The target is the ferric uptake regulation protein from Thermotoga.

Target sequence: MRMTKNREAVFEIIESSRVPLTAEEIHRKLDVNLSTVYRALKFLEERNLVGSFSVGGPRYFFKKKRHYHFLICEKCGKLFPFEECVDEFLEKLQKKYDFSEESHLFLIHGICKECKKEVEK

Starting minibinder sequence: MDNLYIEIIRPLDGDDVEIKVTVTLNDDDIEVYIYRREDGEEELIDETDDRELARSLIELARRVRQ

Predicted starting complex, target first:
């Protein structure tokens, strides 16, 4: 019913991030235990303020009704935002398949600069 | 690298339908596949031959991955 101090803090961390975040990443930014973070995330999901996804690794949490564009590193799982947008393509899809939505995730799989250094050794 | 994987995912918001798009590059052949996901099942619903769009997605991914 009411937003607790911890629920507001978790939501604000997600809201200020340009990329989705794992519970562990949120936990590192707050002085609360991990179980408290998960309970806050469950509350936020139940209220449709936050969504989540997984692509074979940890679960990432994001603010609903927002567009995210990011590279996901196949080695370390970190997310890196980029500005390029595919709005025209999305408009074609929405018309062709008759769906509407106010949010989307545009993911590119790759290997980040730090992990590339490890591969090149 | 012959295969490039790009996803565009719409999070569910009361509808159980998601659209996923994948772009594959095999030796200069570009294939764009469109999937619909309902109740945890993915179904291929289209294979577009919009090569200008596919090419632009590949070029974007290459810039981002550098």
């Amino acid at each position: 019913m009411r937003m607790t101090k911890n629920r507001e803090a978790v939501f604000e961390i997600i809201e200020s991030s340009r990329v989705p975040l794992t519970a562990e990443e949120i936990h590192r930014k707050l002085d609360v235990n991990l179980s408290t973070v998960y309970r806050a995330l469950k509350f936020l999901e139940e209220r449709n303020l936050v969504g989540s996804f997984s692509v074979g690794g940890p679960r990432y949490f994001f603010k609903k009704k927002r567009h995210y564009h990011f590279l996901i590193c196949e080695k370390c799982g970190k997310l890196f935002p980029f500005e390029e947008c595919v709005d025209e393509f999305l408009e074609k899809l929405q018309k062709k398949y008759d769906f509407s939505e106010e949010s989307h995730l545009f993911l590119i799989h790759g290997i980040c600069k730090e992990c590339k250094k490890e591969v090149e050794k | 690298m012959d295969n490039l994987y790009i996803e565009i995912i719409r999070p569910l918001d009361g509808d159980d339908v998601e659209i996923k798009v994948t772009v594959t590059l095999n030796d200069d052949d570009i294939e764009v596949y469109i999937y619909r996901r309902e109740d945890g099942e993915e179904e291929l619903i289209d294979e577009t031959d919009d090569r200008e769009l596919a090419r632009s997605l590949i070029e974007l991914a290459r810039r981002v991955r550098q």

All structures and outcomes described here are computed predictions, and none comes from an experiment.

## Candidate 1: positions 6 and 65

With aspartate in place of Ile6 and leucine in place of Arg65, the binder is predicted to hold the target far more loosely than the starting design does. Ile6, on the binder's first strand, rests against target Phe106. Arg65, on its helix, touches target Ile108 and Gly110 and hydrogen-bonds with His109 and Lys116. The variant cannot be placed reliably on the target. A charge beside Phe106 or the loss of the arginine's contacts could be responsible, but the two mutations are not tested separately. Neither is kept.

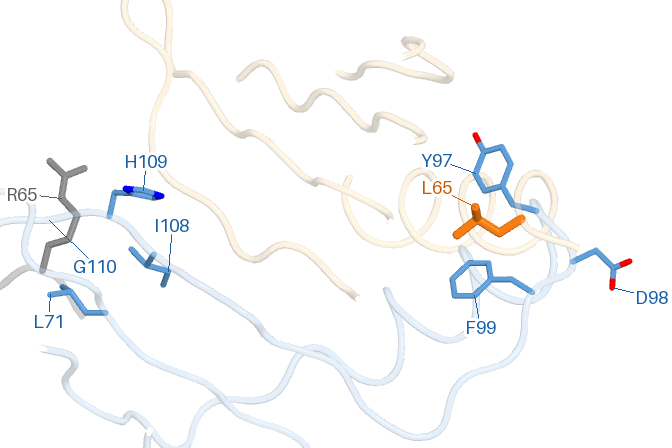
Leucine in place of Arg65, overlaid on the earlier pose near target Ile108, His109 and Gly110, with the old side chain gray, the new one orange and target residues blue. Only one of the repeated predictions is pictured each time, with dashes for its possible hydrogen bonds; some don't hold up in repeat predictions, and the text doesn't count them.

## Candidate 2: position 8

In silico, proline in place of Ile8 looks like a severe downgrade. The isoleucine lies against target Phe89, Leu90 and Phe106, between two binder residues whose backbones pair with a target strand. No dependable binding arrangement emerges with proline, which probably distorts the strand while giving up hydrophobic contact. Ile8 stays.

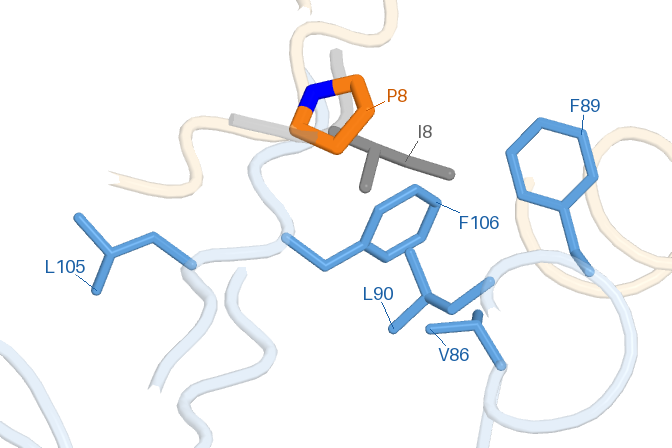
Proline in place of Ile8, near target Phe89, Leu90 and Phe106.

## Candidate 3: position 8

Phenylalanine in place of Ile8 makes for an essentially unchanged binder in the prediction. The ring still meets target Phe89 and Leu90, and exchanges Phe106 for Val86 and His104. This patch seems to accept a larger hydrophobic group without rewarding it, and the starting sequence remains the best design so far.

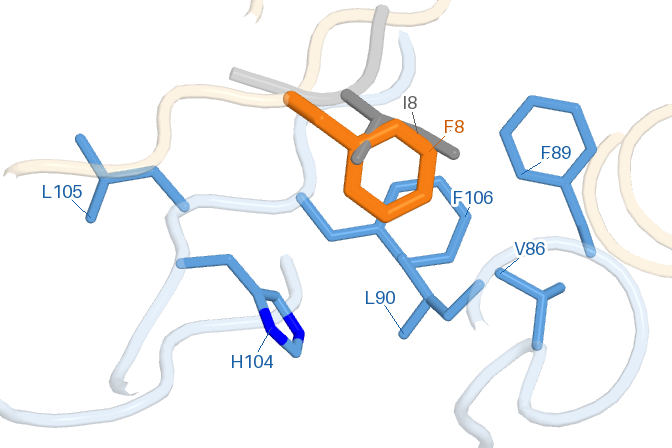
Phenylalanine in place of Ile8, among target Val86, Phe89, Leu90, His104 and Phe106.

## Candidate 4: position 60

With valine in place of Leu60, the binder is predicted to grip the target more tightly. Both side chains reach from the helix to target Glu84, Val86 and Phe106, so the contacts alone do not explain the gain. A shorter nonpolar group may let the helix settle more comfortably. This candidate becomes the best design so far.

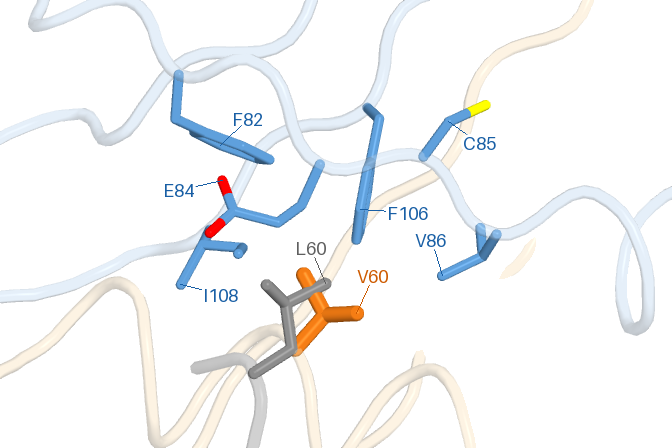
Valine in place of Leu60, facing target Glu84, Val86 and Phe106.

## Candidate 5: position 60

Modelled in place of Val60, methionine looks like a downgrade. It retains target Glu84 and Phe106 and reaches Phe82 and Ile108, but leaves Val86. Elsewhere, binder Glu7 gains a hydrogen bond to target His109, while binder Val64 parts from target Leu71. The long, flexible chain may disturb the seating of the helix. Val60 is retained.

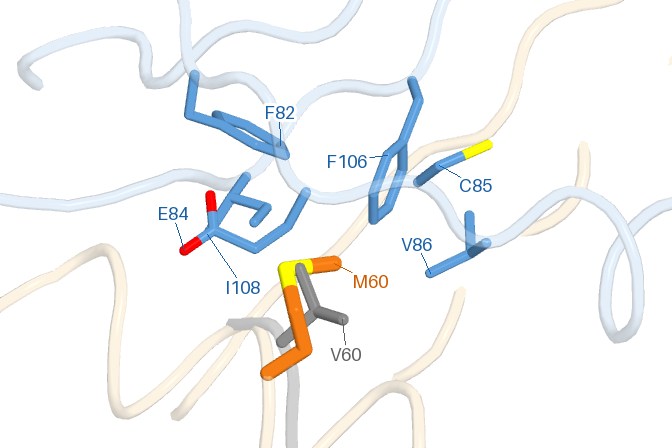
Methionine in place of Val60, near target Phe82, Glu84, Val86, Phe106 and Ile108.

## Candidate 6: position 57

Alanine in place of Leu57 yields a binder of about the same computed strength. From the helix, leucine touches target Val86, Phe89 and Phe106, whereas alanine reaches only Phe89. Binder Val23 and Ala54 now meet that ring as Leu53 leaves it, and binder Val60 picks up target Phe82. This repacking may offset the lost bulk. The mutation is not carried forward.

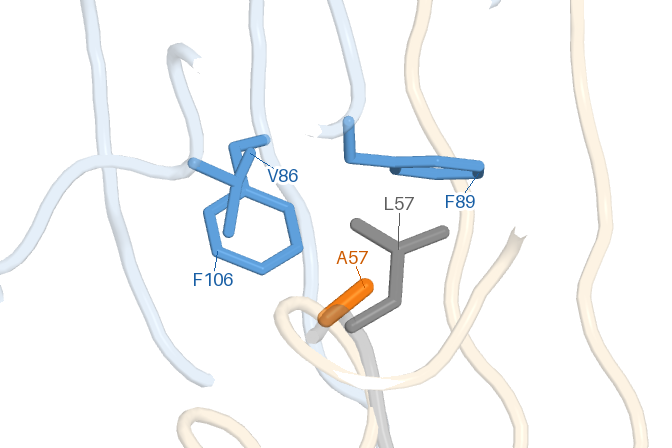
Alanine in place of Leu57, beside target Val86, Phe89 and Phe106.

## Candidate 7: position 19

With tyrosine in place of Ile19, the binder is expected to bind much like the best design so far. This second-strand residue keeps its contact with target Phe99 and adds Tyr97. The binder also shifts: its Leu4 replaces Tyr5 as the backbone partner of target His109, and its Ile6 leaves target Phe106 to pair with Leu107. The altered strand register brings no evident advantage, and Ile19 stays.

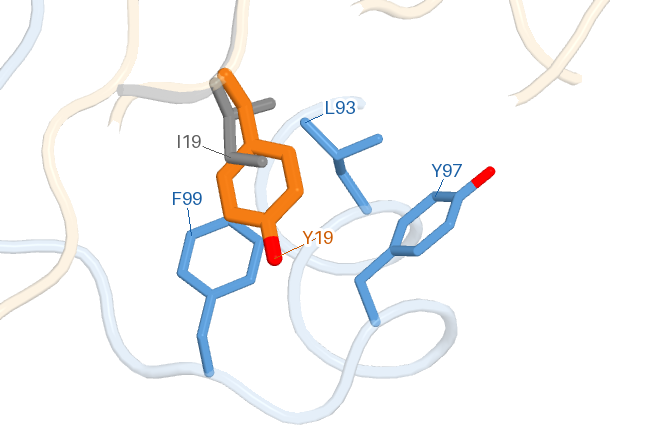
Tyrosine in place of Ile19, near target Leu93, Tyr97 and Phe99.

## Candidate 8: position 61

Tryptophan in place of Ala61 is computed to be a step down. Despite its size, the ring finds only the partner that alanine already has, target Ile108. Binder Arg65 loses its own contact with Ile108, and farther away binder Pro11 leaves target Phe62 while binder Leu12 meets target Phe99. Crowding between the helix and the target strand is a plausible cause. Ala61 is kept.

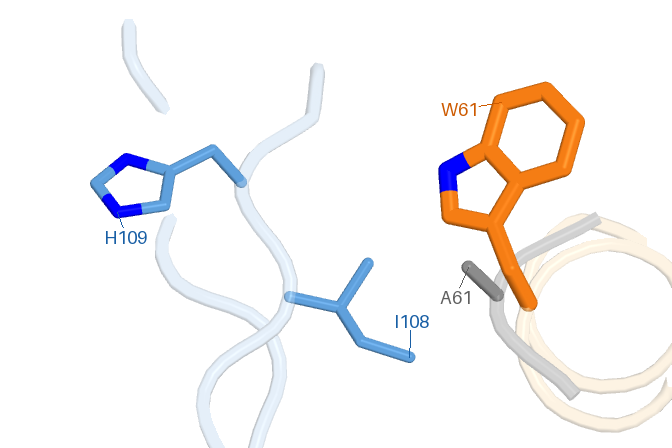
Tryptophan in place of Ala61, next to target Ile108 and His109.

## Candidate 9: position 60

Glutamine in place of Val60 makes for a worse predicted binder. It still touches target Glu84 and adds a hydrogen bond to the backbone of Cys85, but gives up Val86 and Phe106. Binder Ile8 also loses target Leu90. The polar bond apparently fails to repay the lost hydrophobic packing, so valine remains.

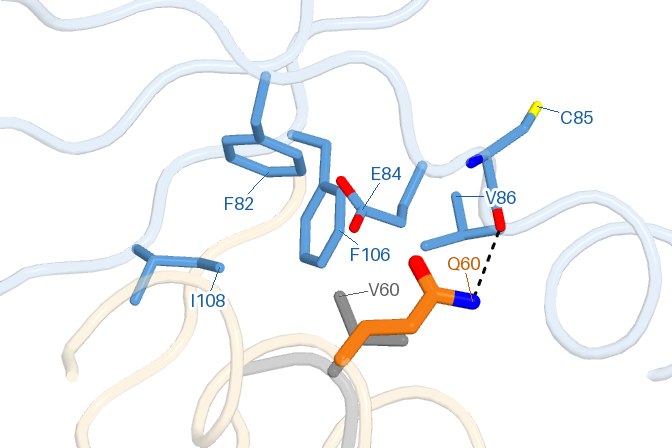
Glutamine in place of Val60, near target Glu84, Cys85, Val86 and Phe106.

## Candidate 10: positions 7 and 64

With aspartate in place of both Glu7 and Val64, the binder is predicted to bind much more weakly. Glu7 lies against target Leu107 and pairs with its backbone, while Val64, on the helix, sits among target Leu71, Phe82 and Ile108. The variant yields no trustworthy complex. Burying a carboxylate in that cluster should be costly, and aspartate also favors strands less than glutamate does, so either mutation could contribute. Both are dropped.

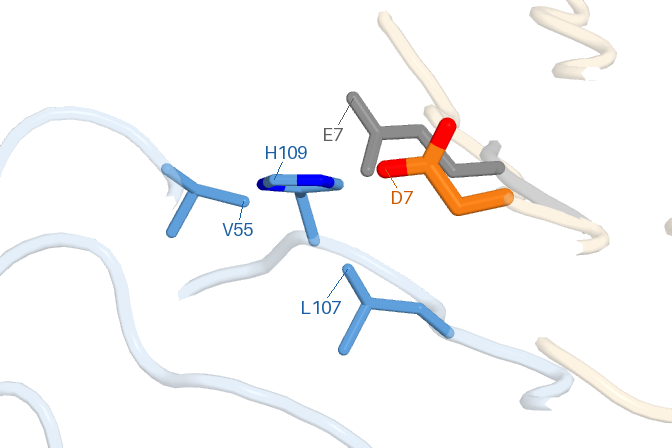
Aspartate in place of Glu7, near target Val55, Leu107 and His109.

## Candidate 11: position 57

In silico, aspartate in place of Leu57 looks like a major downgrade. Leucine covers target Val86, Phe89 and Phe106, and with aspartate the binder's placement becomes uncertain. Since alanine is tolerated here, the likely cause is a charge stripped of water against a nonpolar surface, more than the loss of bulk. Leu57 stays.

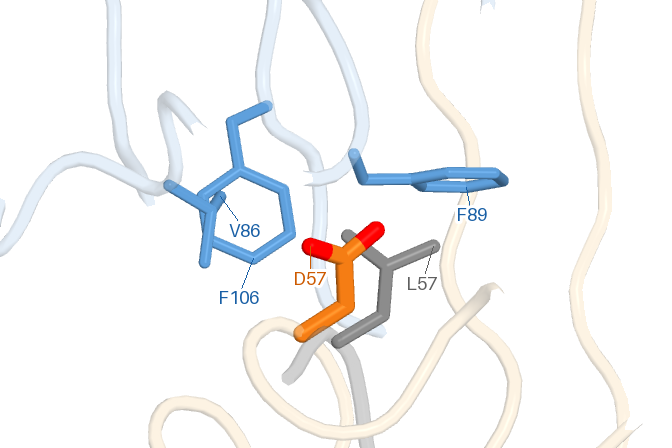
Aspartate in place of Leu57, with target Val86, Phe89 and Phe106.

## Candidate 12: position 10

Leucine in place of Arg10 makes for a better binder in the model. This first-strand position keeps target Phe99 and Glu101 and adds His104. Binder Glu7 gains a hydrogen bond to target His109, and binder Pro11 and Leu12 meet target Ser103 and Phe99, respectively. Leucine may fit these partly aromatic surroundings better than a long, charged chain. It joins Val60 in the best design so far.

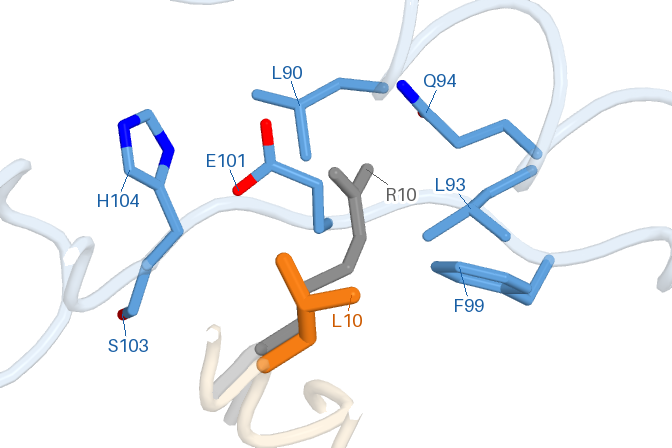
Leucine in place of Arg10, near target Phe99, Glu101 and His104.

## Candidate 13: position 52

With leucine in place of Glu52, predicted binding is about as tight as before. Neither side chain makes lasting contact with the target from this helix position, which probably explains the indifference. Glu52 is retained.

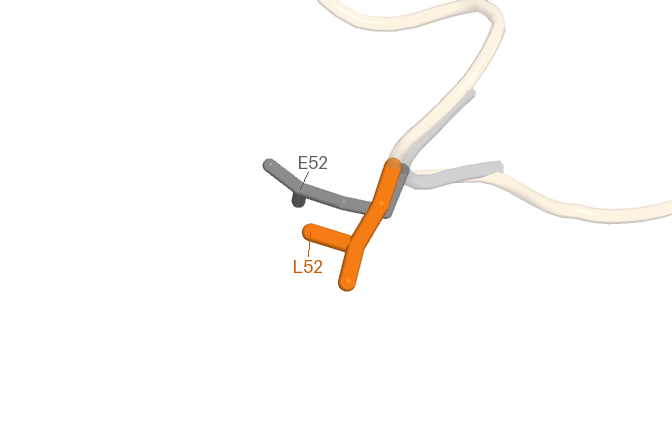
Leucine in place of Glu52, with no target residue near enough to be drawn.

## Candidate 14: position 13

Modelled in place of Asp13, leucine looks like a wash. The aspartate sits in a binder loop close to the like charge of target Glu102. Leucine removes that pairing, touches target Ser100 and Glu102, and bonds backbone to backbone with Ser100. Binder Pro11 gains a backbone bond with target Glu102, and binder Leu10 reaches target Leu90. The contacts do not explain why these additions bring no benefit, and the mutation is set aside.

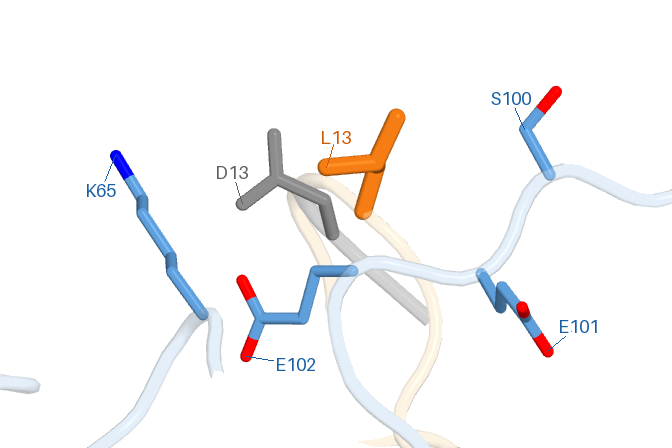
Leucine in place of Asp13, beside target Ser100, Glu101 and Glu102.

## Candidate 15: positions 5 and 13

Arginine in place of Tyr5 and lysine in place of Asp13 together make for a better predicted binder. On the first strand, Arg5 preserves the tyrosine's packing and backbone pairing with target His109. Lys13 lies against target Glu101 and Glu102 and forms a backbone bond with Ser100. Binder Pro11 gains a backbone bond with target Glu102 but leaves Phe62 and Ser103, and binder Val21 leaves target Phe89.

A positive charge plausibly suits this acidic target loop, since leucine at position 13 produces the same backbone bonds without a gain. Neither mutation is tested alone, however, so the credit belongs to the pair. Both enter the best design so far.

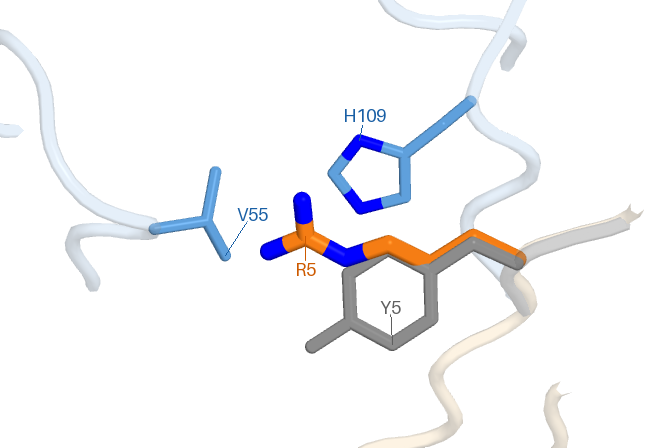
Arginine in place of Tyr5, near target Val55 and His109.

## Candidate 16: position 57

With valine in place of Leu57, the binder is expected to hold the target about as well as the best design so far. Valine keeps target Val86 and Phe89 but falls short of Phe106, while binder Val21 regains target Phe89. As with alanine, a smaller nonpolar group appears sufficient. Leu57 is left in place.

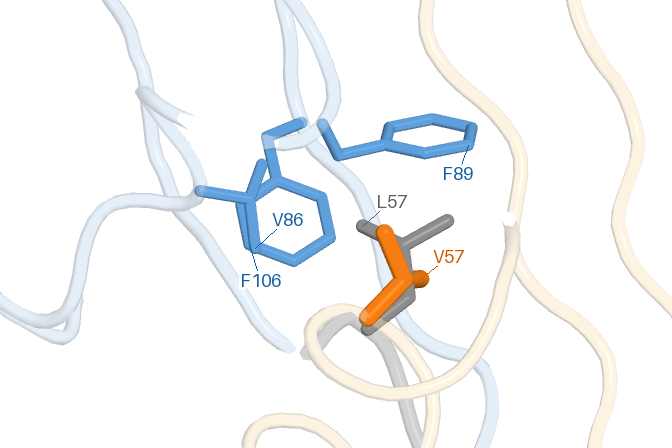
Valine in place of Leu57, facing target Val86, Phe89 and Phe106.

## Candidate 17: position 63

In silico, glutamate in place of Arg63 makes little difference. The arginine, on the helix, only grazes target Glu84, and glutamate puts a like charge near it. Water may screen the repulsion at this edge of the interface. The mutation is not adopted.

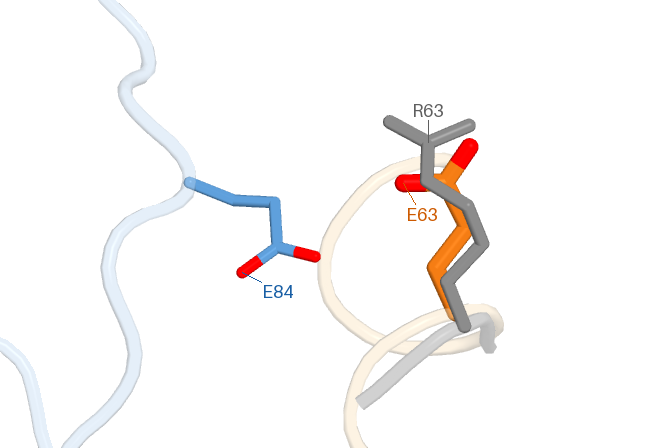
Glutamate in place of Arg63, near target Glu84.

## The resulting design

The best design overall is candidate 15: MDNLRIEIILPLKGDDVEIKVTVTLNDDDIEVYIYRREDGEEELIDETDDRELARSLIEVARRVRQ

It differs from the start by Arg5, Leu10, Lys13 and Val60, and is predicted to bind far better, with a confidently modelled interface.

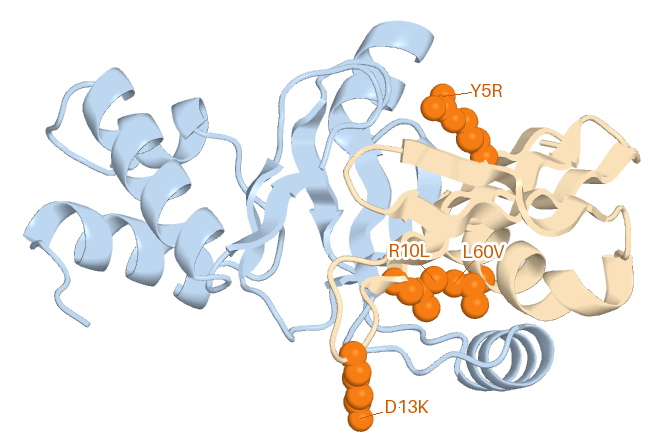
The whole final complex, with the target pale blue, the binder pale orange and the side chains that differ from the start as orange spheres.

## What the target asks of a binder

The predictions favor a binder strand that pairs with the target's own, with binder positions 5, 7 and 9 bonding to the backbone of target His109, Leu107 and Leu105. Position 8 suits a hydrophobic group, isoleucine or phenylalanine, against target Phe89 and Leu90, and position 10 does better with leucine than arginine. Lysine at 13, beside the target's acidic loop, is favored in combination with arginine at 5.

On the binder helix, the predictions favor a nonpolar face of modest bulk. Valine is the best residue tried at 60, alanine is preferred to tryptophan at 61, and leucine, valine or alanine serves at 57. Val64 continues this face against target Leu71, Phe82 and Ile108, while the peripheral positions 52 and 63 are indifferent to the changes tried.

The features to avoid are proline in the middle of the pairing strand, long or polar side chains at 60, great bulk at 61, and negative charge against the target's hydrophobic surface. That last penalty is predicted directly at position 57, and only suggested by the paired mutations involving positions 6 and 64.